A lone tyrosine was the only aromatic residue in the site studied here, on the large ribosomal subunit protein bL9 from Candidatus Vogelbacteria (the sequence may represent one domain). Most of the surrounding surface was helical, mixing alanines and leucines with lysines and glutamates. Every structure was modelled, and each verdict came from a computed assessment of the interface, not from a measurement of affinity.

Target sequence: MKVVLMQDVAKLGKKYEEKEVAAGYARNFLLPRGKAVMPGIMPEAKLTNLREKHLAGFSKQKEALKLAIEALPTKSISLMAKANEEGHLFAGVGKGDIAEALKAQYNLDVDLELIHLGKALKTTGIHEVEIGEGSKVEVIIEAES

Starting binder, a 73-residue minibinder: HRSPEEEEEIRRFIQFIIQVIIQAIQYIEQNGANEKPIKKLLRQIVELAKKGTLEGIEEAKKLVEELIAIINQ

Structure prediction before any mutation:
């Protein structure tokens, strides 16, 4: 069953993408919750325009972010987290924590979709995280006393 | 090495530069004009800011004033 996503859906696709999905998944989960619509509900010209605006918005944000990170003399952020004696975090550091630190330390607003983190960071130390398109920032996690 | 006051001044200016970059890119996307001169100034500002020196920051401040004048026309 083909659907058009109205939001990003983890492991399925991005907003405004057309996807083939199991009919039960669409009828019982995606469509009732407004996470997708059936193709043809929206005029194709409108959908194409929405996709272009959405992509242009991310392209603009990626360009600004690349310049902003390049302007930093030291490309790093520091976080404190609770850890055991071996440096294992009790709660992982995720995209939200990284975005909050970028805002706090550099007054830089970063959309969570532009923070490329597959799994939460679970240890103290230095972690390299890609932000935007090819920009890398060191996330320094220190143990909270 | 720099004093704590000098490092704080550099850090505050870097935070300000980040907002200038964001607003300049937004201006280009909304207006579609002055893209080449704005991007040239942004490149120069970024090269000066990333040095992390007071000298670079003082030079960058002059370019920021020029950029702001273009945006506010």
């Amino acid at each position: 069953m083909k659907v058009v996503l109205m939001q990003d859906v983890a492991k399925l696709g991005k907003k405004y993408e057309e996807k083939e999905v199991a009919a039960g998944y669409a009828r019982n989960f995606l469509l009732p919750r407004g996470k997708a619509v059936m193709p043809g509900i929206m005029p194709e010209a409108k959908l194409t325009n929405l996709r272009e605006k959405h992509l242009a918005g991310f392209s603009k944000q990626k360009e600004a972010l690349k310049l902003a990170i390049e302007a930093l003399p030291t490309k790093s952020i520091s976080l404190m987290a609770k850890a055991n004696e071996e440096g294992h975090l009790f709660a992982g550091v995720g995209k939200g924590d990284i975005a909050e630190a970028l805002k706090a330390q550099y007054n830089l607003d970063v959309d969570l979709e532009l923070i490329h983190l597959g799994k939460a960071l679970k240890t103290t130390g230095i972690h390299e995280v890609e932000i935007g398109e090819g920009s890398k920032v060191e996330v320094i996690i220190e143990a909270e006393s | 090495h720099r004093s704590p006051e000098e490092e704080e001044e550099i850090r505050r200016f870097i935070q300000f530069i980040i907002q200038v970059i964001i607003q300049a890119i937004q201006y280009i996307e909304q207006n579609g004009a002055n893209e080449k001169p704005i991007k040239k100034l942004l490149r120069q500002i970024v090269e000066l800011a990333k040095k992390g020196t007071l000298e670079g920051i003082e030079e960058a401040k002059k370019l920021v004033e020029e950029l702001i004048a273009i945006i506010n026309q």

The binder's first helix ran from the target's Pro73 and Tyr106 past Ala68, Leu67 and Ala64 to Lys60. Its second helix faced the target's Glu63, Leu67, Glu70 and Ala71. Each trial altered the parent sequence, meaning the best binder found up to that point.

## Trial 1: position 26

Glutamine 26, which lay against target Lys60 from the first helix, was changed to leucine. The substitution was predicted to be harmless but brought no gain, and the parent sequence was kept. Leu26 found no steady partner, suggesting that the glutamine's contact had contributed little.

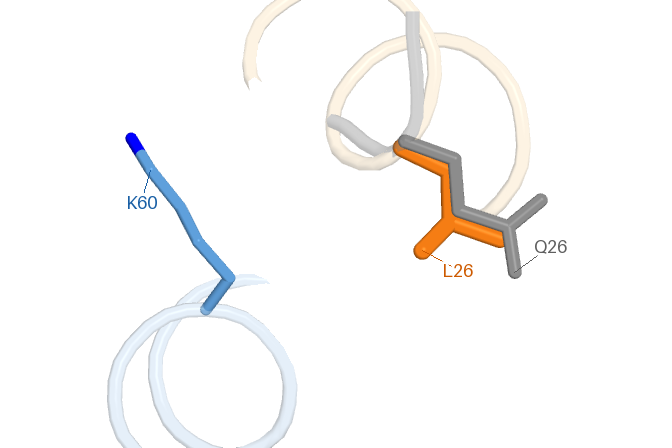
Glutamine 26 to leucine near target Lys60, with the old side chain in gray, the new one in orange and target residues in blue. Each close-up shows one of several predicted models, with close polar atoms joined by dashes; the text counts only contacts that most of the models share.

## Trial 2: position 39

In the second helix, lysine 39 formed a salt bridge with target Glu63 and was changed to leucine. The variant scored far below the parent sequence and could not be placed on the target with confidence. Leucine cannot pair with a carboxylate, so losing the positive charge opposite Glu63 was the likely cause.

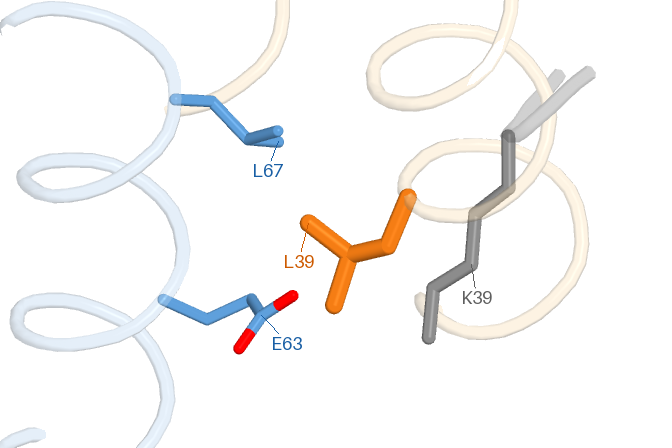
Lysine 39 to leucine, with target Glu63 and Leu67.

## Trial 3: positions 26, 43 and 50

This trial combined glutamine 26 to histidine, arginine 43 to asparagine and lysine 50 to arginine. Gln26 had touched target Lys60, Arg43 and Lys50 had both paired with target Glu70, and Lys50 had also rested on Ala71. Together the substitutions were predicted to be harmful.

His26 still touched Lys60, but Asn43 only grazed Leu67. Arg50 stayed on Ala71, with a hydrogen bond between their backbones, and came near the like charge of target Lys75. Glu70 was left without either salt bridge, a plausible cause, although no substitution was isolated.

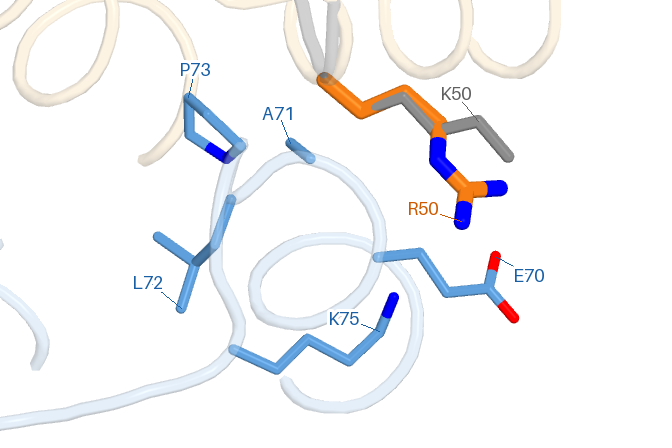
Lysine 50 to arginine, with target Glu70, Ala71 and Lys75 and the old binder laid onto the new pose.

## Trial 4: position 42

Leucine 42, a second-helix residue in only marginal contact with target Leu67, was changed to glutamine. A large drop below the parent sequence followed. Gln42 grazed Leu67 much as before, while binder Ile18 lost target Tyr106 and binder Gln26 lost Lys60. The local contact did not explain the result; the leucine may have supported hydrophobic packing between the binder's helices.

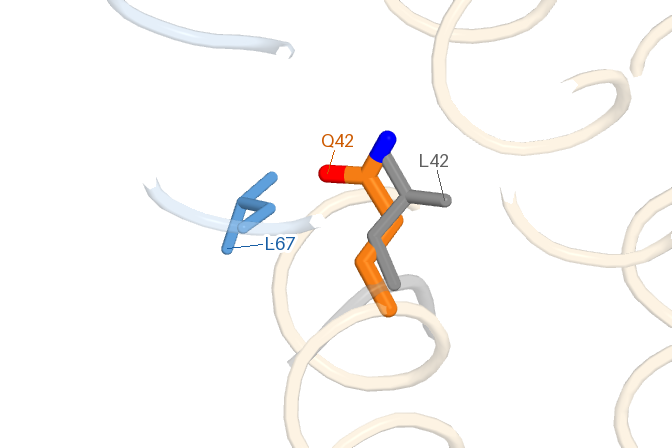
Leucine 42 to glutamine, with target Leu67.

## Trial 5: position 11

Arginine 11 of the first helix, which had no steady contact with the target, was changed to alanine. This scored level with the parent sequence and was not adopted. Ala11 likewise stayed clear of the target, so the long charged side chain appeared dispensable.

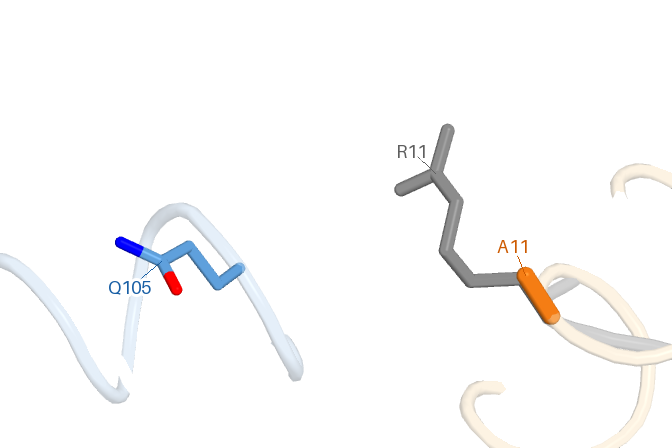
Arginine 11 to alanine, with target Gln105.

## Trial 6: positions 18 and 25

The first helix received isoleucine 18 to valine and isoleucine 25 to methionine. Ile18 had sat against target Ala68, Tyr106 and Leu108, and Ile25 against Lys60, Glu63 and Ala64. The pair was predicted to be helpful, and the variant became the parent sequence.

Val18 kept Leu108, and Met25 kept Glu63 and Ala64. Their neighbours gained contacts: binder Gln19 with target Asn107, Ile21 with Ala68, and Ile22 with Ala64. A smaller side chain at 18 and a more flexible one at 25 may have let the helix settle closer, but their shares could not be separated.

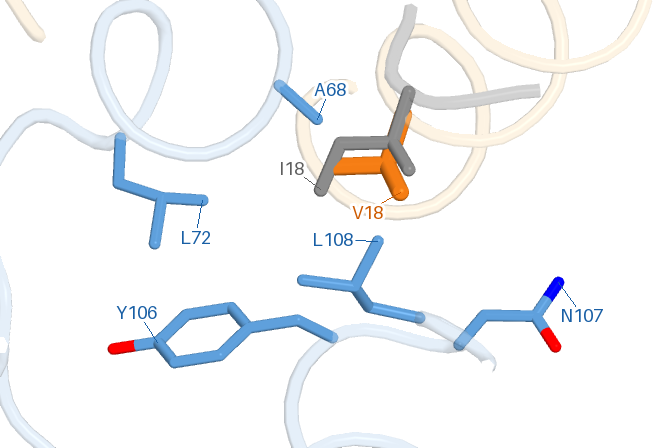
Isoleucine 18 to valine, with target Ala68, Tyr106 and Leu108.

## Trial 7: positions 29, 39 and 52

Glutamate 29 to tyrosine, lysine 39 to arginine and glycine 52 to alanine were made together. Glu29 had leaned on target Lys60, Lys39 had paired with Glu63 close to Lys60, and the loop residue Gly52 had brushed Pro73. The combination was predicted to be harmless, and the parent sequence stood.

The pose shifted, with Tyr29 on Lys60 and Ala52 on Pro73, while binder Glu35 lost a salt bridge to Lys60. Arg39 preserved the pairing with Glu63, consistent with a need for positive charge rather than for lysine itself.

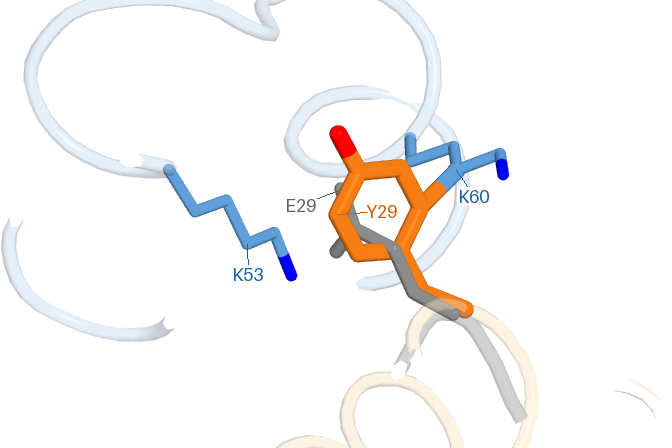
Glutamate 29 to tyrosine, with target Lys53 and Lys60 and the old binder laid onto the new pose.

## Trial 8: positions 11, 22 and 50

The substitutions were arginine 11 to lysine, isoleucine 22 to threonine and lysine 50 to leucine. Arg11 had no steady partner, Ile22 had packed against target Ala64 and Leu108, and Lys50 had engaged both Glu70 and Ala71. The set was predicted to be very harmful, and no reliable pose emerged. Position 11 had already tolerated alanine, so suspicion fell on the shortened side chain at 22 or the missing charge at 50.

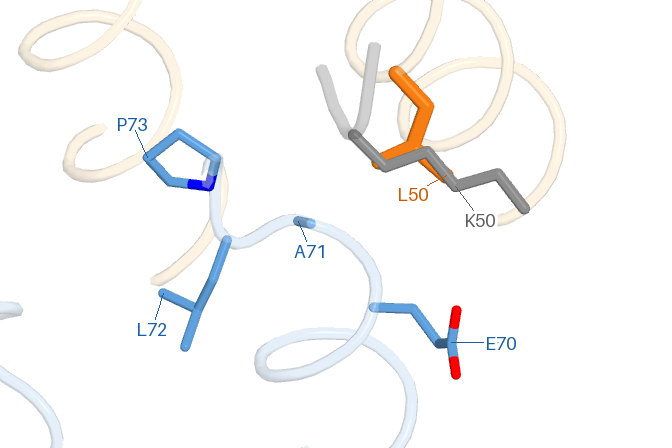
Lysine 50 to leucine, with target Glu70, Ala71 and Pro73.

## Trial 9: positions 25, 39 and 50

Methionine 25 to glutamine was joined by lysine 39 to arginine and lysine 50 to isoleucine. Met25 had covered target Glu63 and Ala64, while the lysines had paired with Glu63 and Glu70, respectively. The variant scored far below the parent sequence, and its placement was uncertain. Since Arg39 had been tolerated in trial 7, a polar amide over Ala64 or an uncharged residue opposite Glu70 seemed more likely to be responsible.

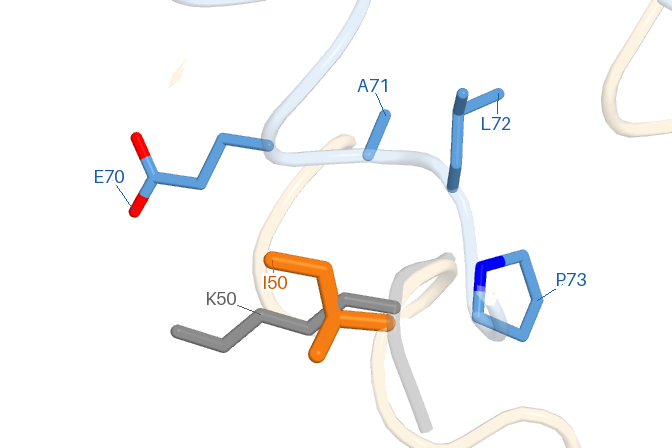
Lysine 50 to isoleucine, with target Glu70 and Ala71 and the variant laid onto the earlier design's pose.

## Trial 10: positions 28 and 50

Isoleucine 28, which only skimmed target Lys60, was changed to methionine, and lysine 50, the partner of Glu70 and Ala71, to isoleucine. The predicted harm was large, with no dependable model of the complex. Every variant with a hydrophobic residue at 50 had now fared this way, which pointed to the lysine's salt bridge, though each also carried other substitutions.

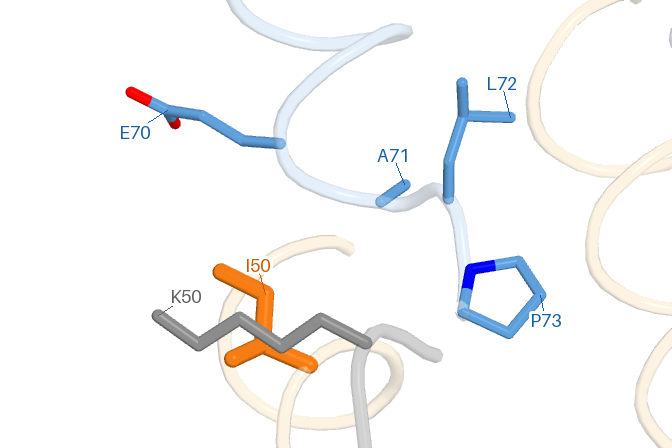
Lysine 50 to isoleucine, with target Glu70, Ala71, Leu72 and Pro73.

## Trial 11: positions 14 and 21

This trial paired isoleucine 14 to valine with isoleucine 21 to leucine in the first helix. Ile14 had rested on target Pro73, and Ile21 on Leu67 and Ala68. Although chemically conservative, the pair scored far below the parent sequence. Both new residues kept the same partners, and binder Ile22 lost target Ala64. So small a difference in contacts hardly explained the drop, which may have reflected side-chain shape at either position.

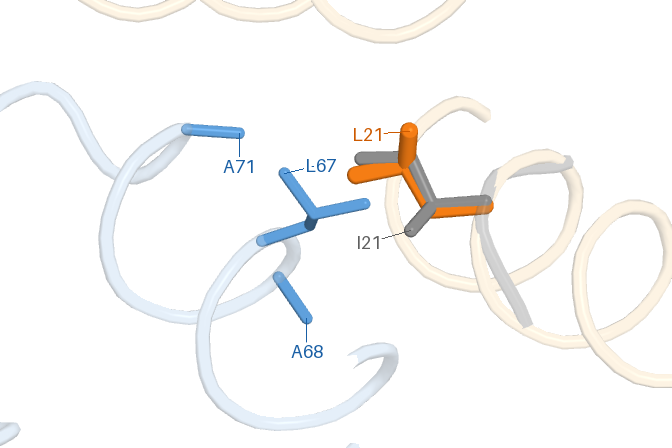
Isoleucine 21 to leucine, with target Leu67, Ala68 and Ala71 and the old binder laid onto the new pose.

## Trial 12: positions 14, 19 and 29

Isoleucine 14 to leucine, glutamine 19 to methionine and glutamate 29 to lysine were combined. Ile14 had touched target Pro73, Gln19 had hydrogen-bonded to the backbone of Asn107, and Glu29 had lain against Lys60. The result fell far below the parent sequence and lacked a trustworthy pose. Any of the substitutions could have contributed: leucine altered the shape at Pro73, methionine lacked the hydrogen-bonding amide, and lysine brought a positive charge toward Lys60.

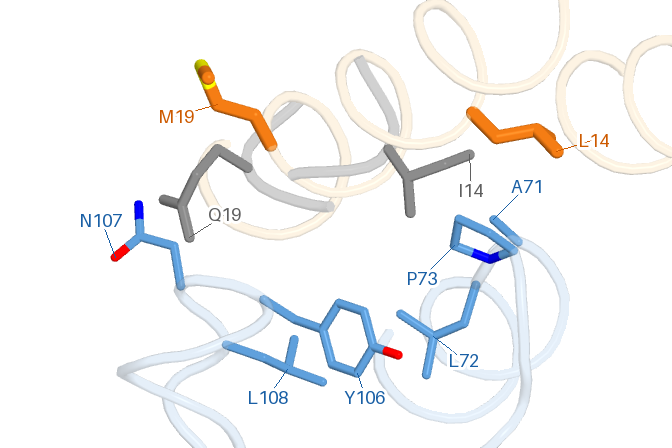
Isoleucine 14 to leucine and glutamine 19 to methionine, with target Pro73, Tyr106 and Asn107.

## Trial 13: positions 29 and 43

Glutamate 29, next to target Lys60, was changed to aspartate, and arginine 43, paired with Glu70, to glycine. The substitutions were predicted to be harmless and left the parent sequence in place. Asp29 still reached Lys60, whereas Gly43 made no steady contact. The salt bridge from 43 thus seemed expendable, perhaps because Lys50 remained to pair with Glu70.

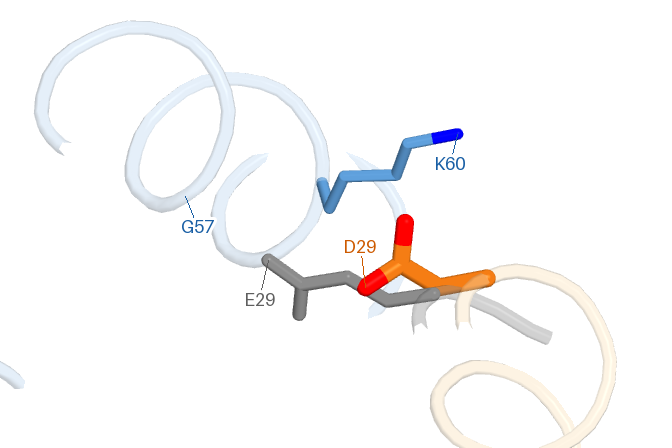
Glutamate 29 to aspartate, with target Gly57 and Lys60.

## Trial 14: positions 14, 25 and 46

Isoleucine 14 to valine, methionine 25 to arginine and valine 46 to threonine altered both helices. The old residues had packed against target Pro73 (Ile14), Glu63 and Ala64 (Met25), and Leu67, Glu70 and Ala71 (Val46). This set was predicted to be very harmful, and the binder's position could not be established. Introducing a charge and a hydroxyl into largely nonpolar packing was probably costly, but Val14 had also been present in the steep decline of trial 11.

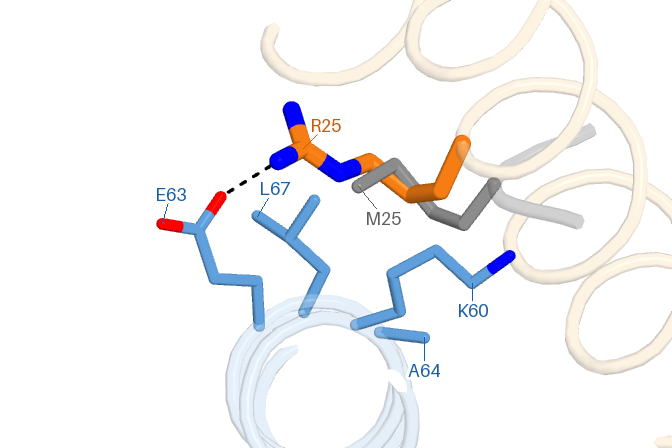
Methionine 25 to arginine, with target Lys60, Glu63, Ala64 and Leu67.

## Trial 15: positions 15, 28 and 49

The substitutions were glutamine 15 to arginine, isoleucine 28 to valine and alanine 49 to threonine. Gln15 had lain on target Tyr106 and hydrogen-bonded to the backbone of Gln105. Ile28 had only skimmed Lys60, and Ala49 had done the same with Ala71 and Pro73. The variant scored above the parent sequence and replaced it.

Arg15 stretched along Tyr106 and Asn107 and bonded to the backbone of Ala104. Thr49 settled on Ala71, binder Ile14 gained Tyr106, and Val28 had no steady partner. Binder Glu35 lost its salt bridge to Lys60. Arginine's reach and threonine's added bulk plausibly improved the fit, although neither was tested alone.

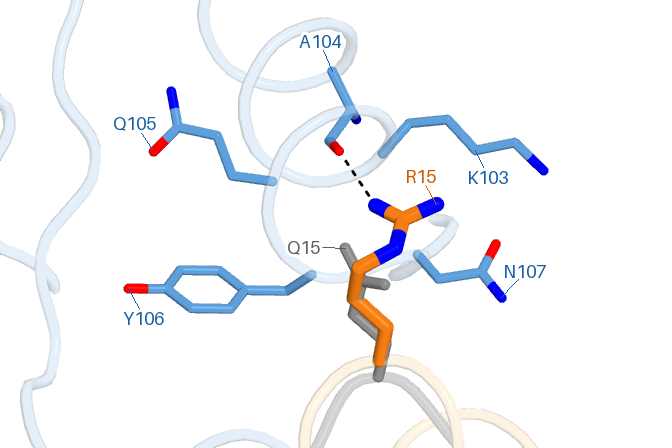
Glutamine 15 to arginine, with target Ala104, Gln105, Tyr106 and Asn107.

## Trial 16: positions 15, 19 and 22

Arginine 15 to methionine, glutamine 19 to valine and isoleucine 22 to valine all lay in the first helix. Arg15 and Gln19 had bonded to the target backbone at Ala104 and Asn107, respectively, and Ile22 had touched Ala64 and Leu108. The combination was predicted to be harmful.

Met15 still lay on Tyr106 and Asn107, and Val19 on Asn107, but both hydrogen bonds were gone. Val22 scarcely reached Ala64. Nonpolar contact alone apparently did not suffice along this stretch of backbone, though the shorter residue at 22 may have shared the blame.

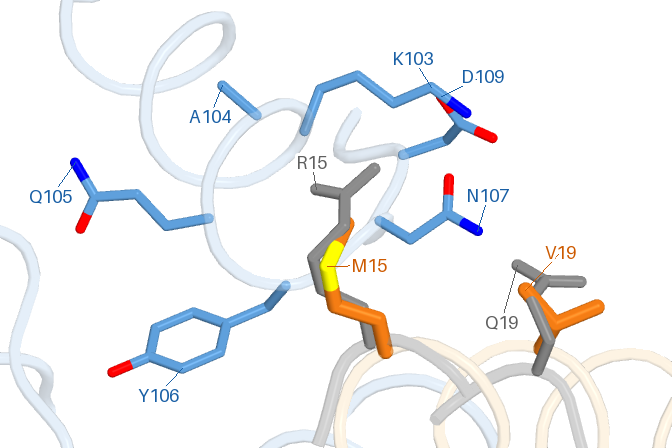
Arginine 15 to methionine and glutamine 19 to valine, with target Ala104, Tyr106 and Asn107.

## Trial 17: positions 21 and 29

Isoleucine 21, seated on target Leu67 and Ala68, was changed to methionine, and glutamate 29, beside Lys60, to leucine. The variant scored far below the parent sequence. Met21 kept the same partners, and Leu29 spread onto Ala56 and Gly57 as well as Lys60. However, binder Ile22 lost target Ala64, Met25 moved from Leu67 toward Lys60, and Arg15 switched its hydrogen bond from Ala104 to Gln105. Ala64 had also been lost in trial 11, hinting that the branched shape of Ile21 helped to position the helix.

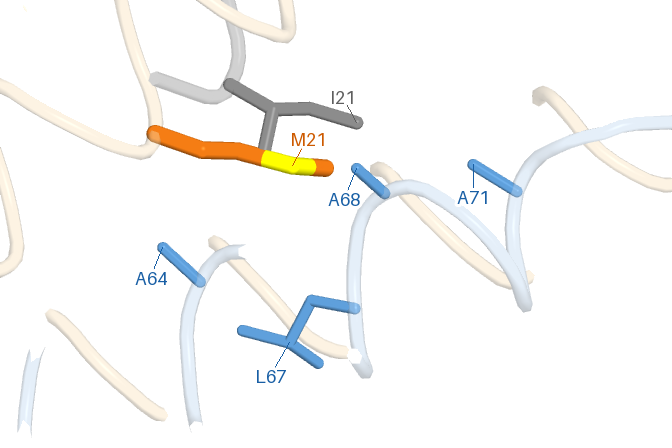
Isoleucine 21 to methionine, with target Ala64, Leu67 and Ala68.

## Trial 18: position 22

Isoleucine 22, which packed against target Ala64 and Leu108, was changed to glutamine. This single substitution was predicted to be helpful and was carried into the parent sequence.

Gln22 kept Leu108 and extended to Asp109, forming a hydrogen bond with its backbone. Binder Gln19 also bonded to Asp109, Ile21 took up Ala64, and Glu35 regained its salt bridge with Lys60, while Ile14 lost Tyr106. Glutamine probably succeeded by combining length with a polar tip, a combination that threonine and valine had lacked.

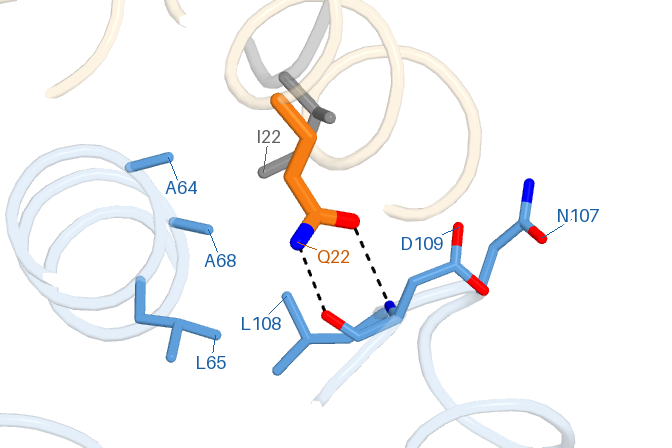
Isoleucine 22 to glutamine, with target Ala64, Leu108 and Asp109.

## Trial 19: position 46

Valine 46 of the second helix, nestled against target Leu67, Glu70 and Ala71, was changed to phenylalanine. The substitution was predicted to be very harmful. Phe46 touched Glu70 and Ala71 but not Leu67. Binder Leu42 also lost Leu67, and Arg43 lost its salt bridge to Glu70. The ring was probably too bulky and pushed the helix away from the target.

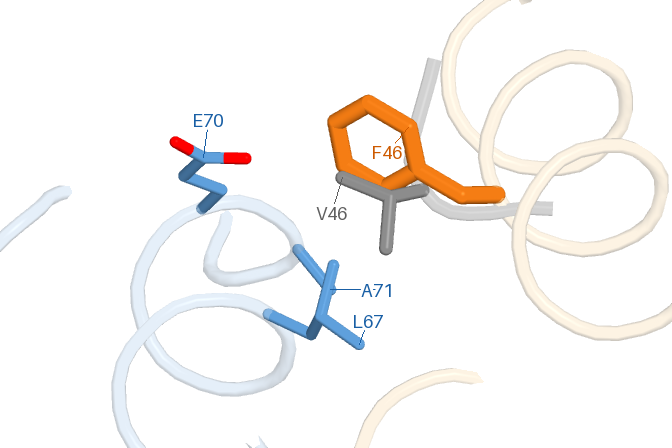
Valine 46 to phenylalanine, with target Leu67, Glu70 and Ala71.

## What the predictions favored

The best design came from trial 18. It scored far above the starting binder, had a confidently modelled interface, and differed from the start at Arg15, Val18, Gln22, Met25, Val28 and Thr49.

Final binder: HRSPEEEEEIRRFIRFIVQVIQQAMQYVEQNGANEKPIKKLLRQIVELTKKGTLEGIEEAKKLVEELIAIINQ

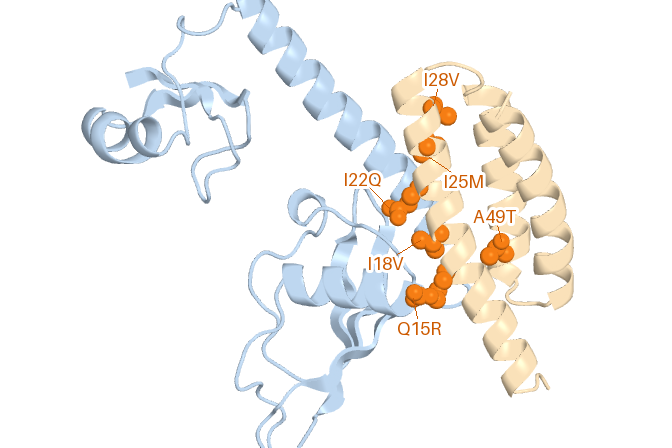
The final complex, with the target in pale blue, the binder in pale orange and the side chains that differ from the start as orange spheres.

The predictions favored a closely fitted aliphatic centre. Binder Val18, Ile21, Met25, Leu42 and Val46 covered the patch formed by target Ala64, Leu67, Ala68, Ala71 and Leu108, with Ile14 on Pro73 and Thr49 on Ala71. Along the target's Ala104 to Asp109 stretch, they favored long hydrogen-bonding side chains: Arg15, Gln19 and Gln22. Positive charge was preferred at binder position 39, opposite Glu63, and lysine at 50, opposite Glu70. Positions 11, 26 and 43 were more forgiving, and 29 tolerated tyrosine or aspartate.

The clearest things to avoid, each tested alone, were an uncharged leucine at 39, a polar glutamine at 42 and a bulky ring at 46. On the weaker evidence of combined substitutions, the predictions also disfavored reshaping Ile14 or Ile21, making 25 polar, shortening 22, and placing hydrophobic residues at 15, 19 or 50.